The surface this binder covers is a patch of aromatic strand residues bordered by loops that mix nonpolar, polar and charged side chains. It belongs to the imidazole glycerol phosphate synthase subunit HisH from unclassified Gammaproteobacteria.

Target sequence: MKTIAIIDYGMSNLSSVLKAVEYVAPNDNVIVSSSLKEINNADKIIFPGQGAAKKCMSSINDKNLAGIIKKNSIEKPFLGICMGMQVLMDFSDENNGTECLGIIKGKVRRFHKTKDGMKIPHMGWNRVKKKTDHPIWSGIDDNSYFYFVHSYLIEPENKASVIGETEYGEKFCSVIAKDNIIAIQGHPEKSSAIGLKFLKNFIEMS

The starting design, a three-helix minibinder of 71 residues: QQEELIEVVREFFEKFYEYFEEFDDDDDDEEDEEEFMLPFYEFAEEFMEEHGITEEEFAELYDEVMEEFFQ

Folding the sequences together gives this model.
Amino acid sequence: MKTIAIIDYGMSNLSSVLKAVEYVAPNDNVIVSSSLKEINNADKIIFPGQGAAKKCMSSINDKNLAGIIKKNSIEKPFLGICMGMQVLMDFSDENNGTECLGIIKGKVRRFHKTKDGMKIPHMGWNRVKKKTDHPIWSGIDDNSYFYFVHSYLIEPENKASVIGETEYGEKFCSVIAKDNIIAIQGHPEKSSAIGLKFLKNFIEMS
Amino acid sequence: QQEELIEVVREFFEKFYEYFEEFDDDDDDEEDEEEFMLPFYEFAEEFMEEHGITEEEFAELYDEVMEEFFQ
């Protein structure tokens, strides 16, 4: 039995994430926590998020979580979801510029409108092209649909870290992997069977 | 058939785009974006259940409809 900690810093609707993780990990201890001790003692970390980058970073800092997030992202399996992906970068253009966690070198910017009818935010189901044979993709077909809802996208410095790519007016990194870290811009907890398989693959990784 | 399902999904898309345009008039606050995005998934689930469409079917058809609207 392993402990999987979902970090609660007040910037996400954790119900869907918790239910999805409990479903794919029925024999593990799944906790929702803002406790430094509980997070540090967990075997695996899930770092969700939604809303504005500035509010996410303010909440993380107000709860003194930045250090433990950085430490655990190096030491154990770590999954970022949505804003939990974006704040891993160095800096976001959102909110007239937001300093982020700096765990993965890169920046975050808003979508460019490349077509007249295009709407921002990117909202709905879209395909993820697999860029590598990373274990997270086990049993997931190329161009499988994930649910997306975001106005900003990451631009990592190291393109070799991009393991999933999506197109919405332009191509962007939808899944990134670096060492123990995997992060996804989409919402696997809202992507039906494919999303659950993605989460199960994360849980089963060593 | 698939042609009938795509018309149902097109109807959903058009209704929700009208919602988009009425919602987005003069506020750039990120909190407003969150309020706007939260009901989309819930409406889509209700629509899928009402019409007996699986999420996988809906996702494929929605992708096609979105491509039509962006031309």
């Amino acid at each position: 039995m392993k402990t999987i900690a979902i970090i609660d810093y007040g910037m996400s609707n954790l119900s869907s994430v918790l239910k999805a993780v409990e479903y794919v990990a029925p024999n593990d201890n799944v906790i929702v926590s803002s406790s430094l001790k509980e997070i540090n003692n967990a075997d695996k970390i899930i770092f969700p998020g939604q809303g504005a980058a500035k509010k996410c970073m303010s909440s993380i800092n107000d709860k003194n979580l930045a250090g433990i997030i950085k430490k655990n992202s190096i030491e154990k399996p770590f999954l970022g979801i949505c804003m939990g992906m974006q704040v891993l970068m160095d800096f976001s253009d959102e909110n007239n510029g937001t300093e982020c966690l700096g765990i993965i070198k890169g920046k975050v910017r808003r979508f460019h409108k490349t077509k007249d009818g295009m709407k921002i935010p990117h909202m709905g189901w879209n395909r993820v092209k697999k860029k590598t044979d990373h274990p997270i993709w086990s049993g997931i077909d190329d161009n499988s649909y994930f649910y997306f809802v975001h106005s900003y996208l990451i631009e990592p410095e190291n393109k070799a870290s991009v393991i999933g790519e999506t197109e919405y007016g332009e191509k962007f990194c939808s899944v990134i992997a670096k060492d123990n870290i995997i992060a996804i811009q989409g919402h696997p907890e809202k992507s039906s069977a494919i999303g659950l398989k993605f989460l199960k693959n994360f849980i089963e990784m060593s | 058939q698939q042609e009938e399902l795509i018309e149902v999904v097109r109807e959903f898309f058009e209704k929700f785009y009208e919602y988009f345009e009425e919602f987005d008039d003069d506020d750039d606050d990120e909190e407003d974006e969150e309020e706007f995005m939260l009901p989309f998934y819930e409406f889509a689930e209700e629509f899928m259940e009402e019409h007996g469409i699986t999420e996988e079917e809906f996702a494929e058809l929605y992708d096609e409809v979105m491509e039509e609207f962006f031309q």

Every structure and verdict here reflects how a computer model sees the interface, and none was measured in a laboratory. Each round makes substitutions in the incumbent, the best binder so far, and is judged against it.

What happens when E34Y in helix 2 and E55Y in helix 3 turn two glutamates into tyrosines? The design is a far better predicted binder and becomes the incumbent. Glu34 reached only target Gln50, whereas Tyr34 gives up that hydrogen bond and lies against target Asn13, Gln50, Val149, His187 and Lys190. Tyr55 trades a hydrogen bond to target Trp125 for one to the backbone of target Tyr145, and adds packing against that residue and target Ser191. The pose shifts, bringing binder Asp32 to target Gln50. The rings probably fill space the glutamates left open, though neither can take sole credit.

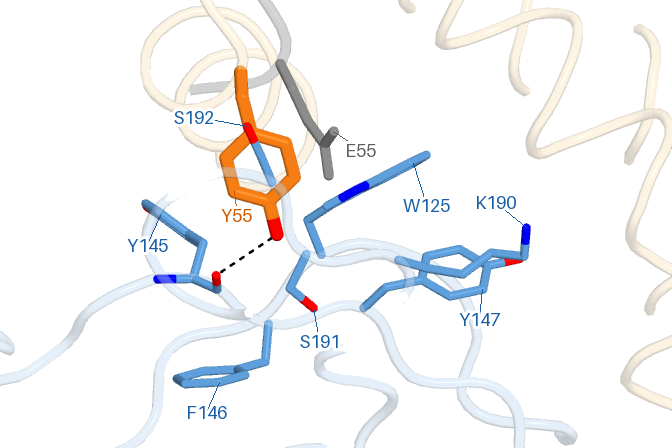
E55Y, with the old side chain gray, the new one orange, and target residues including Trp125, Tyr145 and Ser192 blue. Throughout, dashed lines are the polar contacts of just the one model drawn; the text counts only contacts that most of the models share.

How do F20L and E21R in helix 1 fare with L38M and Y41W in helix 2? They give a far poorer predicted binder. In the incumbent, Phe20 rests on target Lys119 and Met123, Glu21 pairs with that lysine, Leu38 grazes target Lys190, and Tyr41 sits among target Trp125, Tyr147 and Lys190. The variant cannot be placed reliably, so crowding by the larger tryptophan is only a guess.

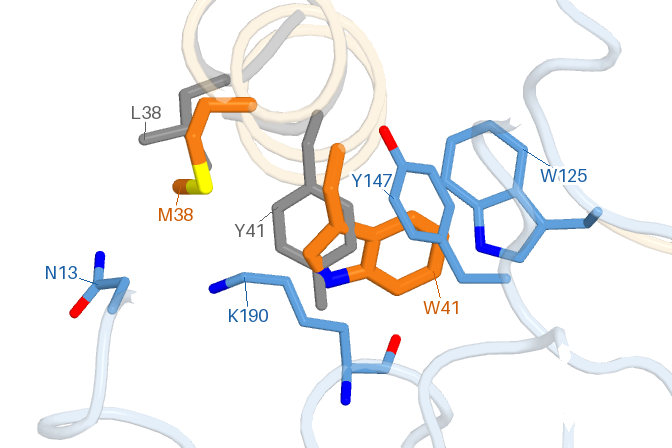
Y41W and L38M, laid onto the earlier design's pose, near target Trp125, Tyr147 and Lys190.

What of the loop substitutions D24L, D27V and Q71N, together with E33L in helix 2? The result is a poorer predicted binder. Glu33 hydrogen-bonds to the side chain and backbone of target Ser151, while Leu33 can only nestle against target Pro121, Val149 and His150. Binder Tyr55 also loses its backbone bond to the target. The loop positions hardly engage before or after, so the lost polar contacts are the likelier cause.

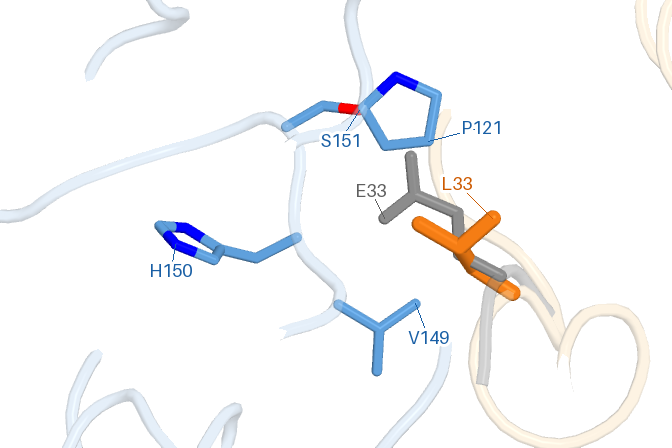
E33L beside target Pro121, Val149, His150 and Ser151.

Suppose E21R in helix 1 and E35K in helix 2 reverse two charges, with D27S and D28E in the loop between them? This is a poorer predicted binder. Arg21 loses the salt bridge to target Lys119, and both Lys35 and binder Asp32 let go of target Gln50. Positions 27 and 28 remain peripheral. Weaker engagement of the target's polar rim may explain the decline.

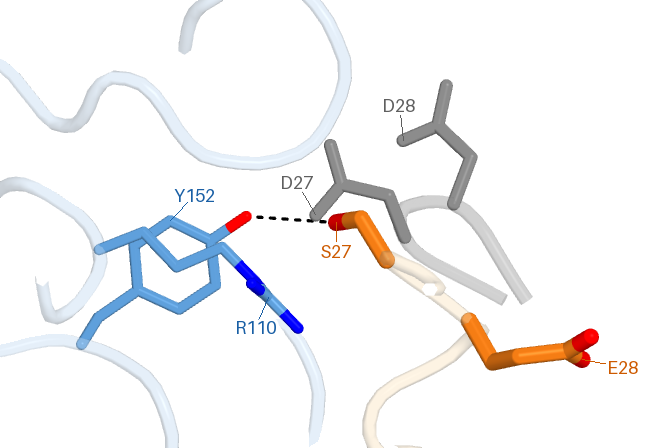
D28E and D27S near target Arg110 and Tyr152, with the old binder laid onto the new pose.

Where do M37S in helix 2 and F70M in helix 3 lead? They produce a better predicted binder, and both are carried forward. Met37 lay against target Met123 and Val149. The small Ser37 keeps the former contact and gains hydrogen bonding to target Tyr147. Met70 meets target Lys115, Met118 and Tyr168, just as phenylalanine did. The serine's polar contact is a plausible explanation, but the pair is not tested apart.

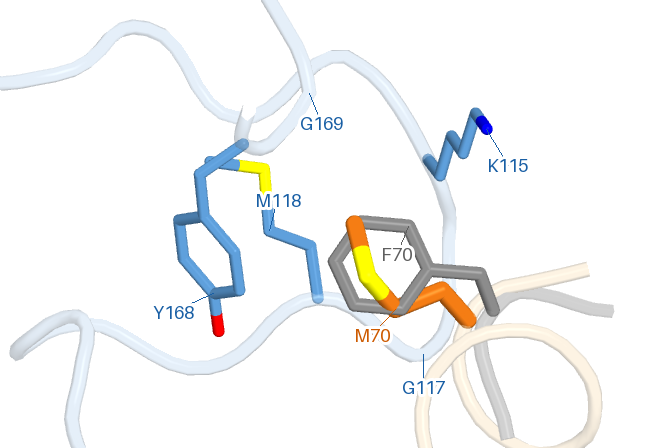
F70M among target Lys115, Met118 and Tyr168.

What follows from F20L in helix 1, F40L in helix 2, and D63E and M66R in helix 3? The combination is a better predicted binder and takes over as incumbent. Met66 touched only target Tyr168, while Arg66 also reaches target Asn126 and hydrogen-bonds to the backbone of target Trp125. Glu63 preserves the aspartate's links to target Arg127 and Tyr145. Both leucines stay on target Met123, with fewer neighbours than the rings had. Arginine's long reach may help, although the gain belongs to the whole set.

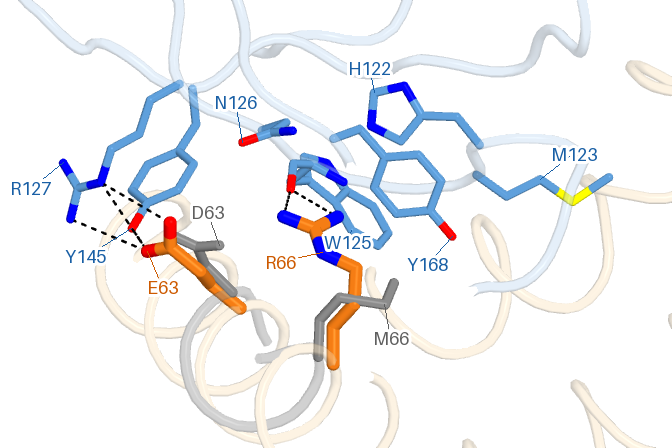
M66R and D63E with target Trp125, Asn126, Arg127, Tyr145 and Tyr168.

How does the design respond to L20M in helix 1 with F58L and E67W in helix 3? Predicted binding is about the same, so the incumbent stays. Position 20 moves from target Met123 to target Lys119, and Leu58 keeps the phenylalanine's contact with target Trp125. Position 67 finds no lasting partner as either residue, so its added bulk appears to go unused.

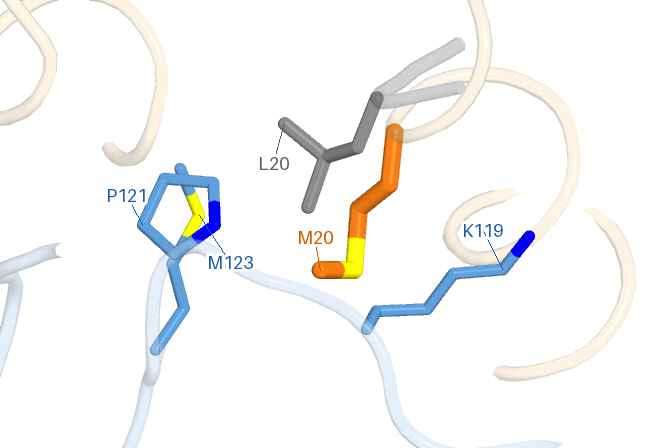
L20M near target Lys119, Pro121 and Met123.

What do A59V and F69H, both in helix 3, bring? They make a poorer predicted binder. Val59 touches target Trp125 and Tyr145 as alanine did, and position 69 still only brushes target Gly117. Binder Arg66 slips off target Tyr168. A branched valine may fit less easily, and it favors helices less than alanine, but the contacts explain little.

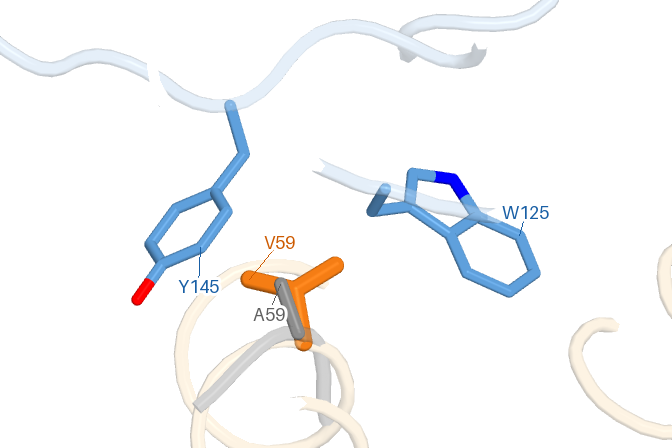
A59V against target Trp125 and Tyr145.

What if D25K in the loop joins E33F in helix 2 and Y55N in helix 3? The variant is a poorer predicted binder. Phe33 stays on target Pro121 but cannot replace the glutamate's hydrogen bonding to target Ser151. Asn55 bonds to target Trp125 yet gives up the tyrosine's hold on target Tyr145 and Ser191. Position 25 stays off the interface, so either of the other changes could be responsible.

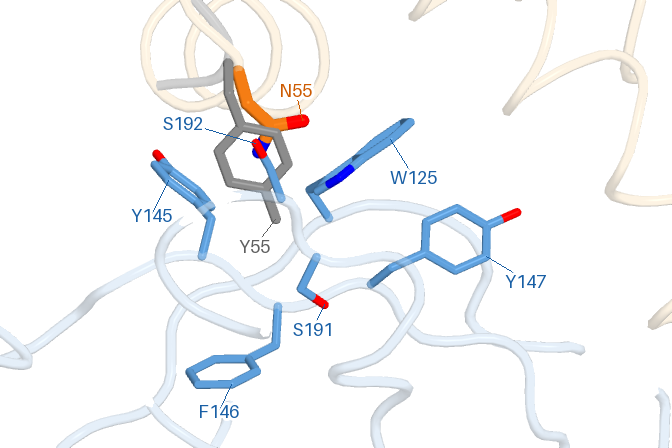
Y55N with target Trp125, Tyr145, Ser191 and Ser192.

How do Y41V in helix 2 and R66Q in helix 3 compare with the incumbent? They yield a comparable predicted binder and are not kept. Val41 retains target Tyr147 while losing target Lys190. Gln66 drops the arginine's contacts and bonds to the backbone of target Met123 instead. The ring at 41 seems dispensable, unless opposing effects cancel.

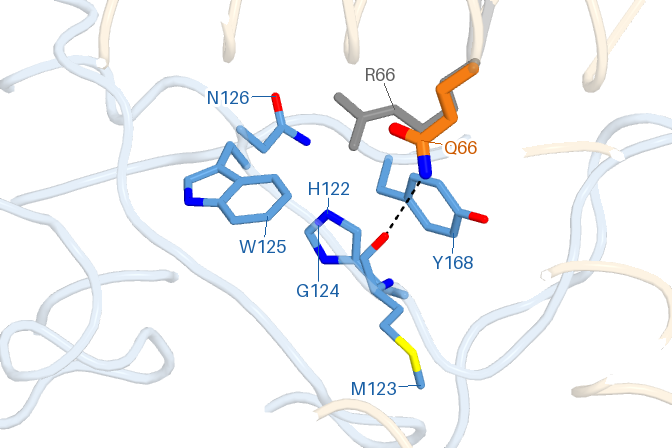
R66Q beside target Met123, Trp125, Asn126 and Tyr168.

What is the effect of Y34M and S37Q in helix 2 plus Y55F and Y62W in helix 3? This design is a far poorer predicted binder. Met34 retains only target Gln50, and Gln37 loses the serine's bonding to target Tyr147. Phe55 packs as tyrosine did but, lacking the hydroxyl, makes no bond to the backbone of target Tyr145. Trp62 reproduces the old contacts. The losses at 34, 37 and 55 probably add up.

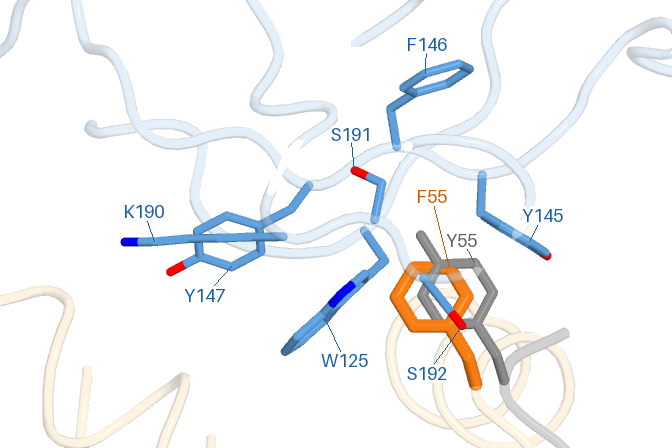
Y55F among target Trp125, Tyr145, Ser191 and Ser192.

And if S37L and Y41F remove two hydroxyls from helix 2? A poorer predicted binder results. Leu37 touches target Tyr147 without the serine's hydrogen bonding, while Phe41 keeps the tyrosine's neighbours and adds target Trp125. Binder Glu33 loses target Pro121 and its bond to the backbone of target Ser151. Extra nonpolar contact apparently fails to repay these losses.

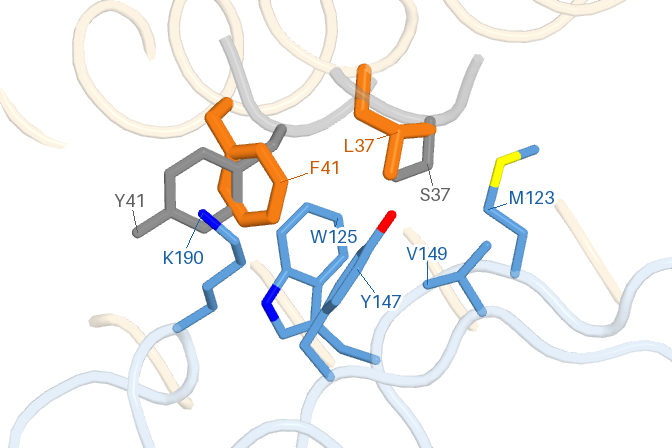
S37L and Y41F with target Met123, Trp125, Tyr147 and Val149.

What comes of A44F in helix 2 and Q71T at the chain's end? The pair makes a far poorer predicted binder. Phe44 meets target Trp125 just as alanine did, and Thr71 loses only a glancing touch on target Gly117. Contacts rearrange elsewhere, with binder Asp32 no longer packed against target Gln50. The ring may be too large for the alanine's space, though the contacts alone do not explain so large a drop.

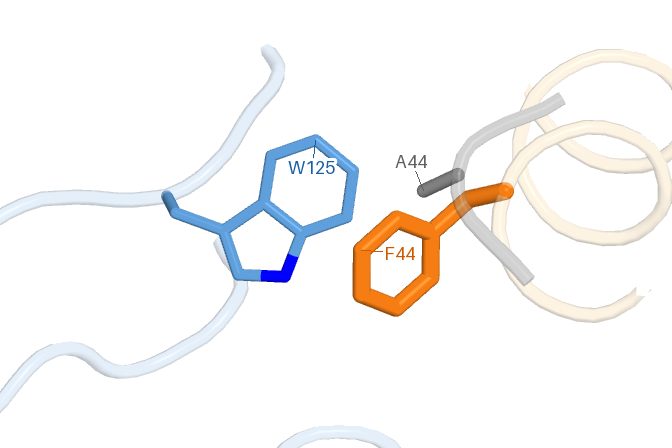
A44F next to target Trp125.

How does Y41V do when combined with E21D in helix 1 and F36L in helix 2? The design is a better predicted binder, and all three substitutions are kept. Asp21 loses the salt bridge to target Lys119, Leu36 loses a faint contact with target Met123, and Val41 holds only target Tyr147. Binder Tyr34 regains target Asn13, but the changes are mostly losses and do not account for the improvement. The salt bridge at 21 is evidently optional.

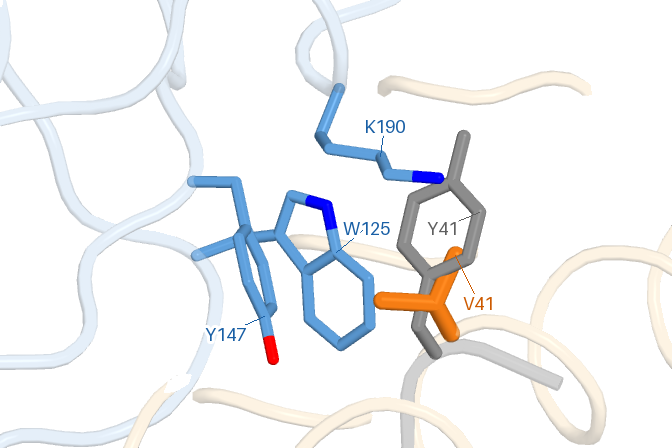
Y41V with target Trp125, Tyr147 and Lys190.

What about D26A in the loop and Y62F in helix 3? The variant is about as good a predicted binder as the incumbent, which remains. Position 26 has no stable partner either way. Phe62 keeps target Trp125 and adds target Gly124, suggesting that the hydroxyl at 62 does little in this design.

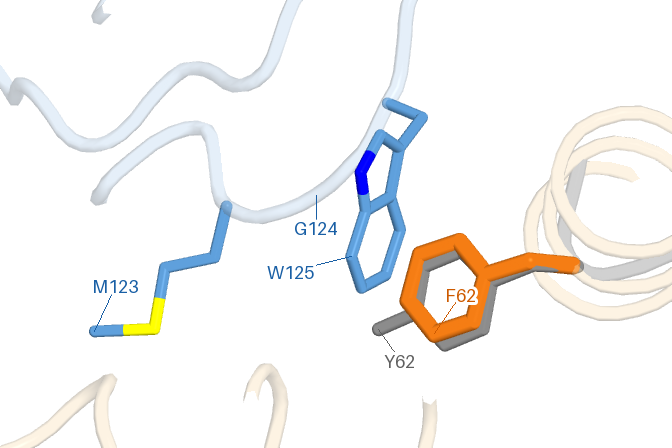
Y62F beside target Met123, Gly124 and Trp125.

What happens with D32Q in the loop and Y55R, A59I and Y62Q in helix 3? They give a far poorer predicted binder. Gln32 loses the aspartate's hold on target Gln50, and Arg55 keeps only target Ser192. Ile59 retains the alanine's neighbours, while Gln62 adds a backbone bond to target Trp125. Binder Glu60 and Glu63 also lose interactions with target Tyr145, so disruption around that ring probably contributes.

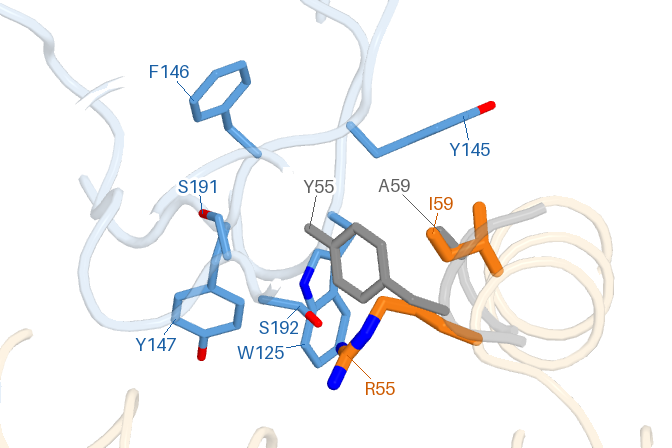
Y55R and A59I near target Trp125, Tyr145 and Ser192.

How do S37I in helix 2 and Y55H in helix 3 turn out? The result is a poorer predicted binder. Ile37 replaces hydrogen bonding to target Tyr147 with packing, as leucine did. His55, although aromatic, reaches only target Ser192, and binder Asp32 and Glu35 lose their bonds to target Gln50. Histidine may be too short and polar to stand in for tyrosine.

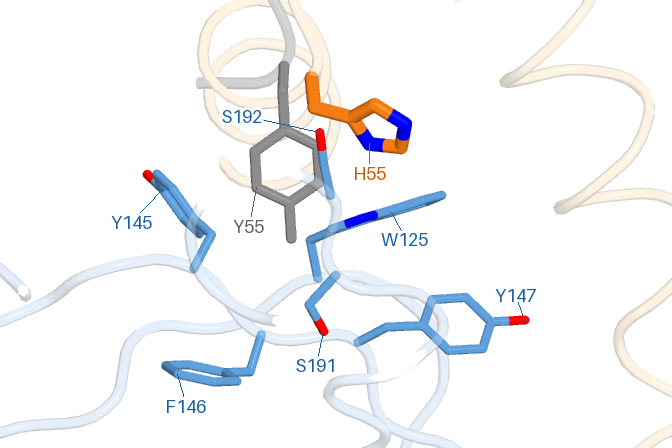
Y55H with target Trp125, Tyr145 and Ser192.

The best design overall is the incumbent carrying F20L, E21D, E34Y, F36L, M37S, F40L, Y41V, E55Y, D63E, M66R and F70M. It is a far better predicted binder than the start, and its interface is modelled with confidence.

Its sequence: QQEELIEVVREFFEKFYEYLDEFDDDDDDEEDEYELSLPLVEFAEEFMEEHGITYEEFAELYEEVREEFMQ

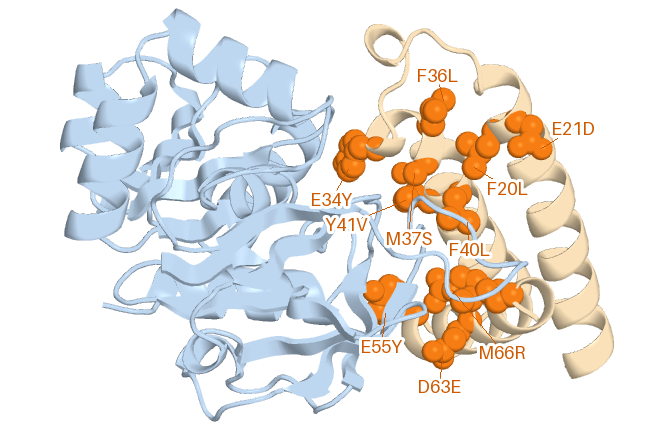
The whole final complex, with the target pale blue, the binder pale orange, and side chains that differ from the start as orange spheres.

The predictions favor a binder that surrounds target Trp125 and Tyr145. Tyrosine at binder position 55 suits this site, offering a ring for packing and a hydroxyl for the target backbone. Binder Leu40, Phe58 and Tyr62 add nonpolar cover, with small alanines at 44 and 59. Along helix 2, the favored designs have tyrosine at 34 by target Val149 and His187, serine at 37 bonding to target Tyr147, and glutamate at 33 for target Ser151. Valine suffices at 41.

Around the rim, they keep Asp32 on target Gln50, an acid at 63 for target Arg127, a long hydrogen-bond donor at 66, and nonpolar side chains at 20 and 70 for target Met123 and Met118 respectively. The predictions discourage replacing Tyr55, enlarging 44 or 59, making 33 or 37 hydrophobic, and loosening the hold on target Gln50. Because the substitutions come in groups, each of these preferences remains an inference.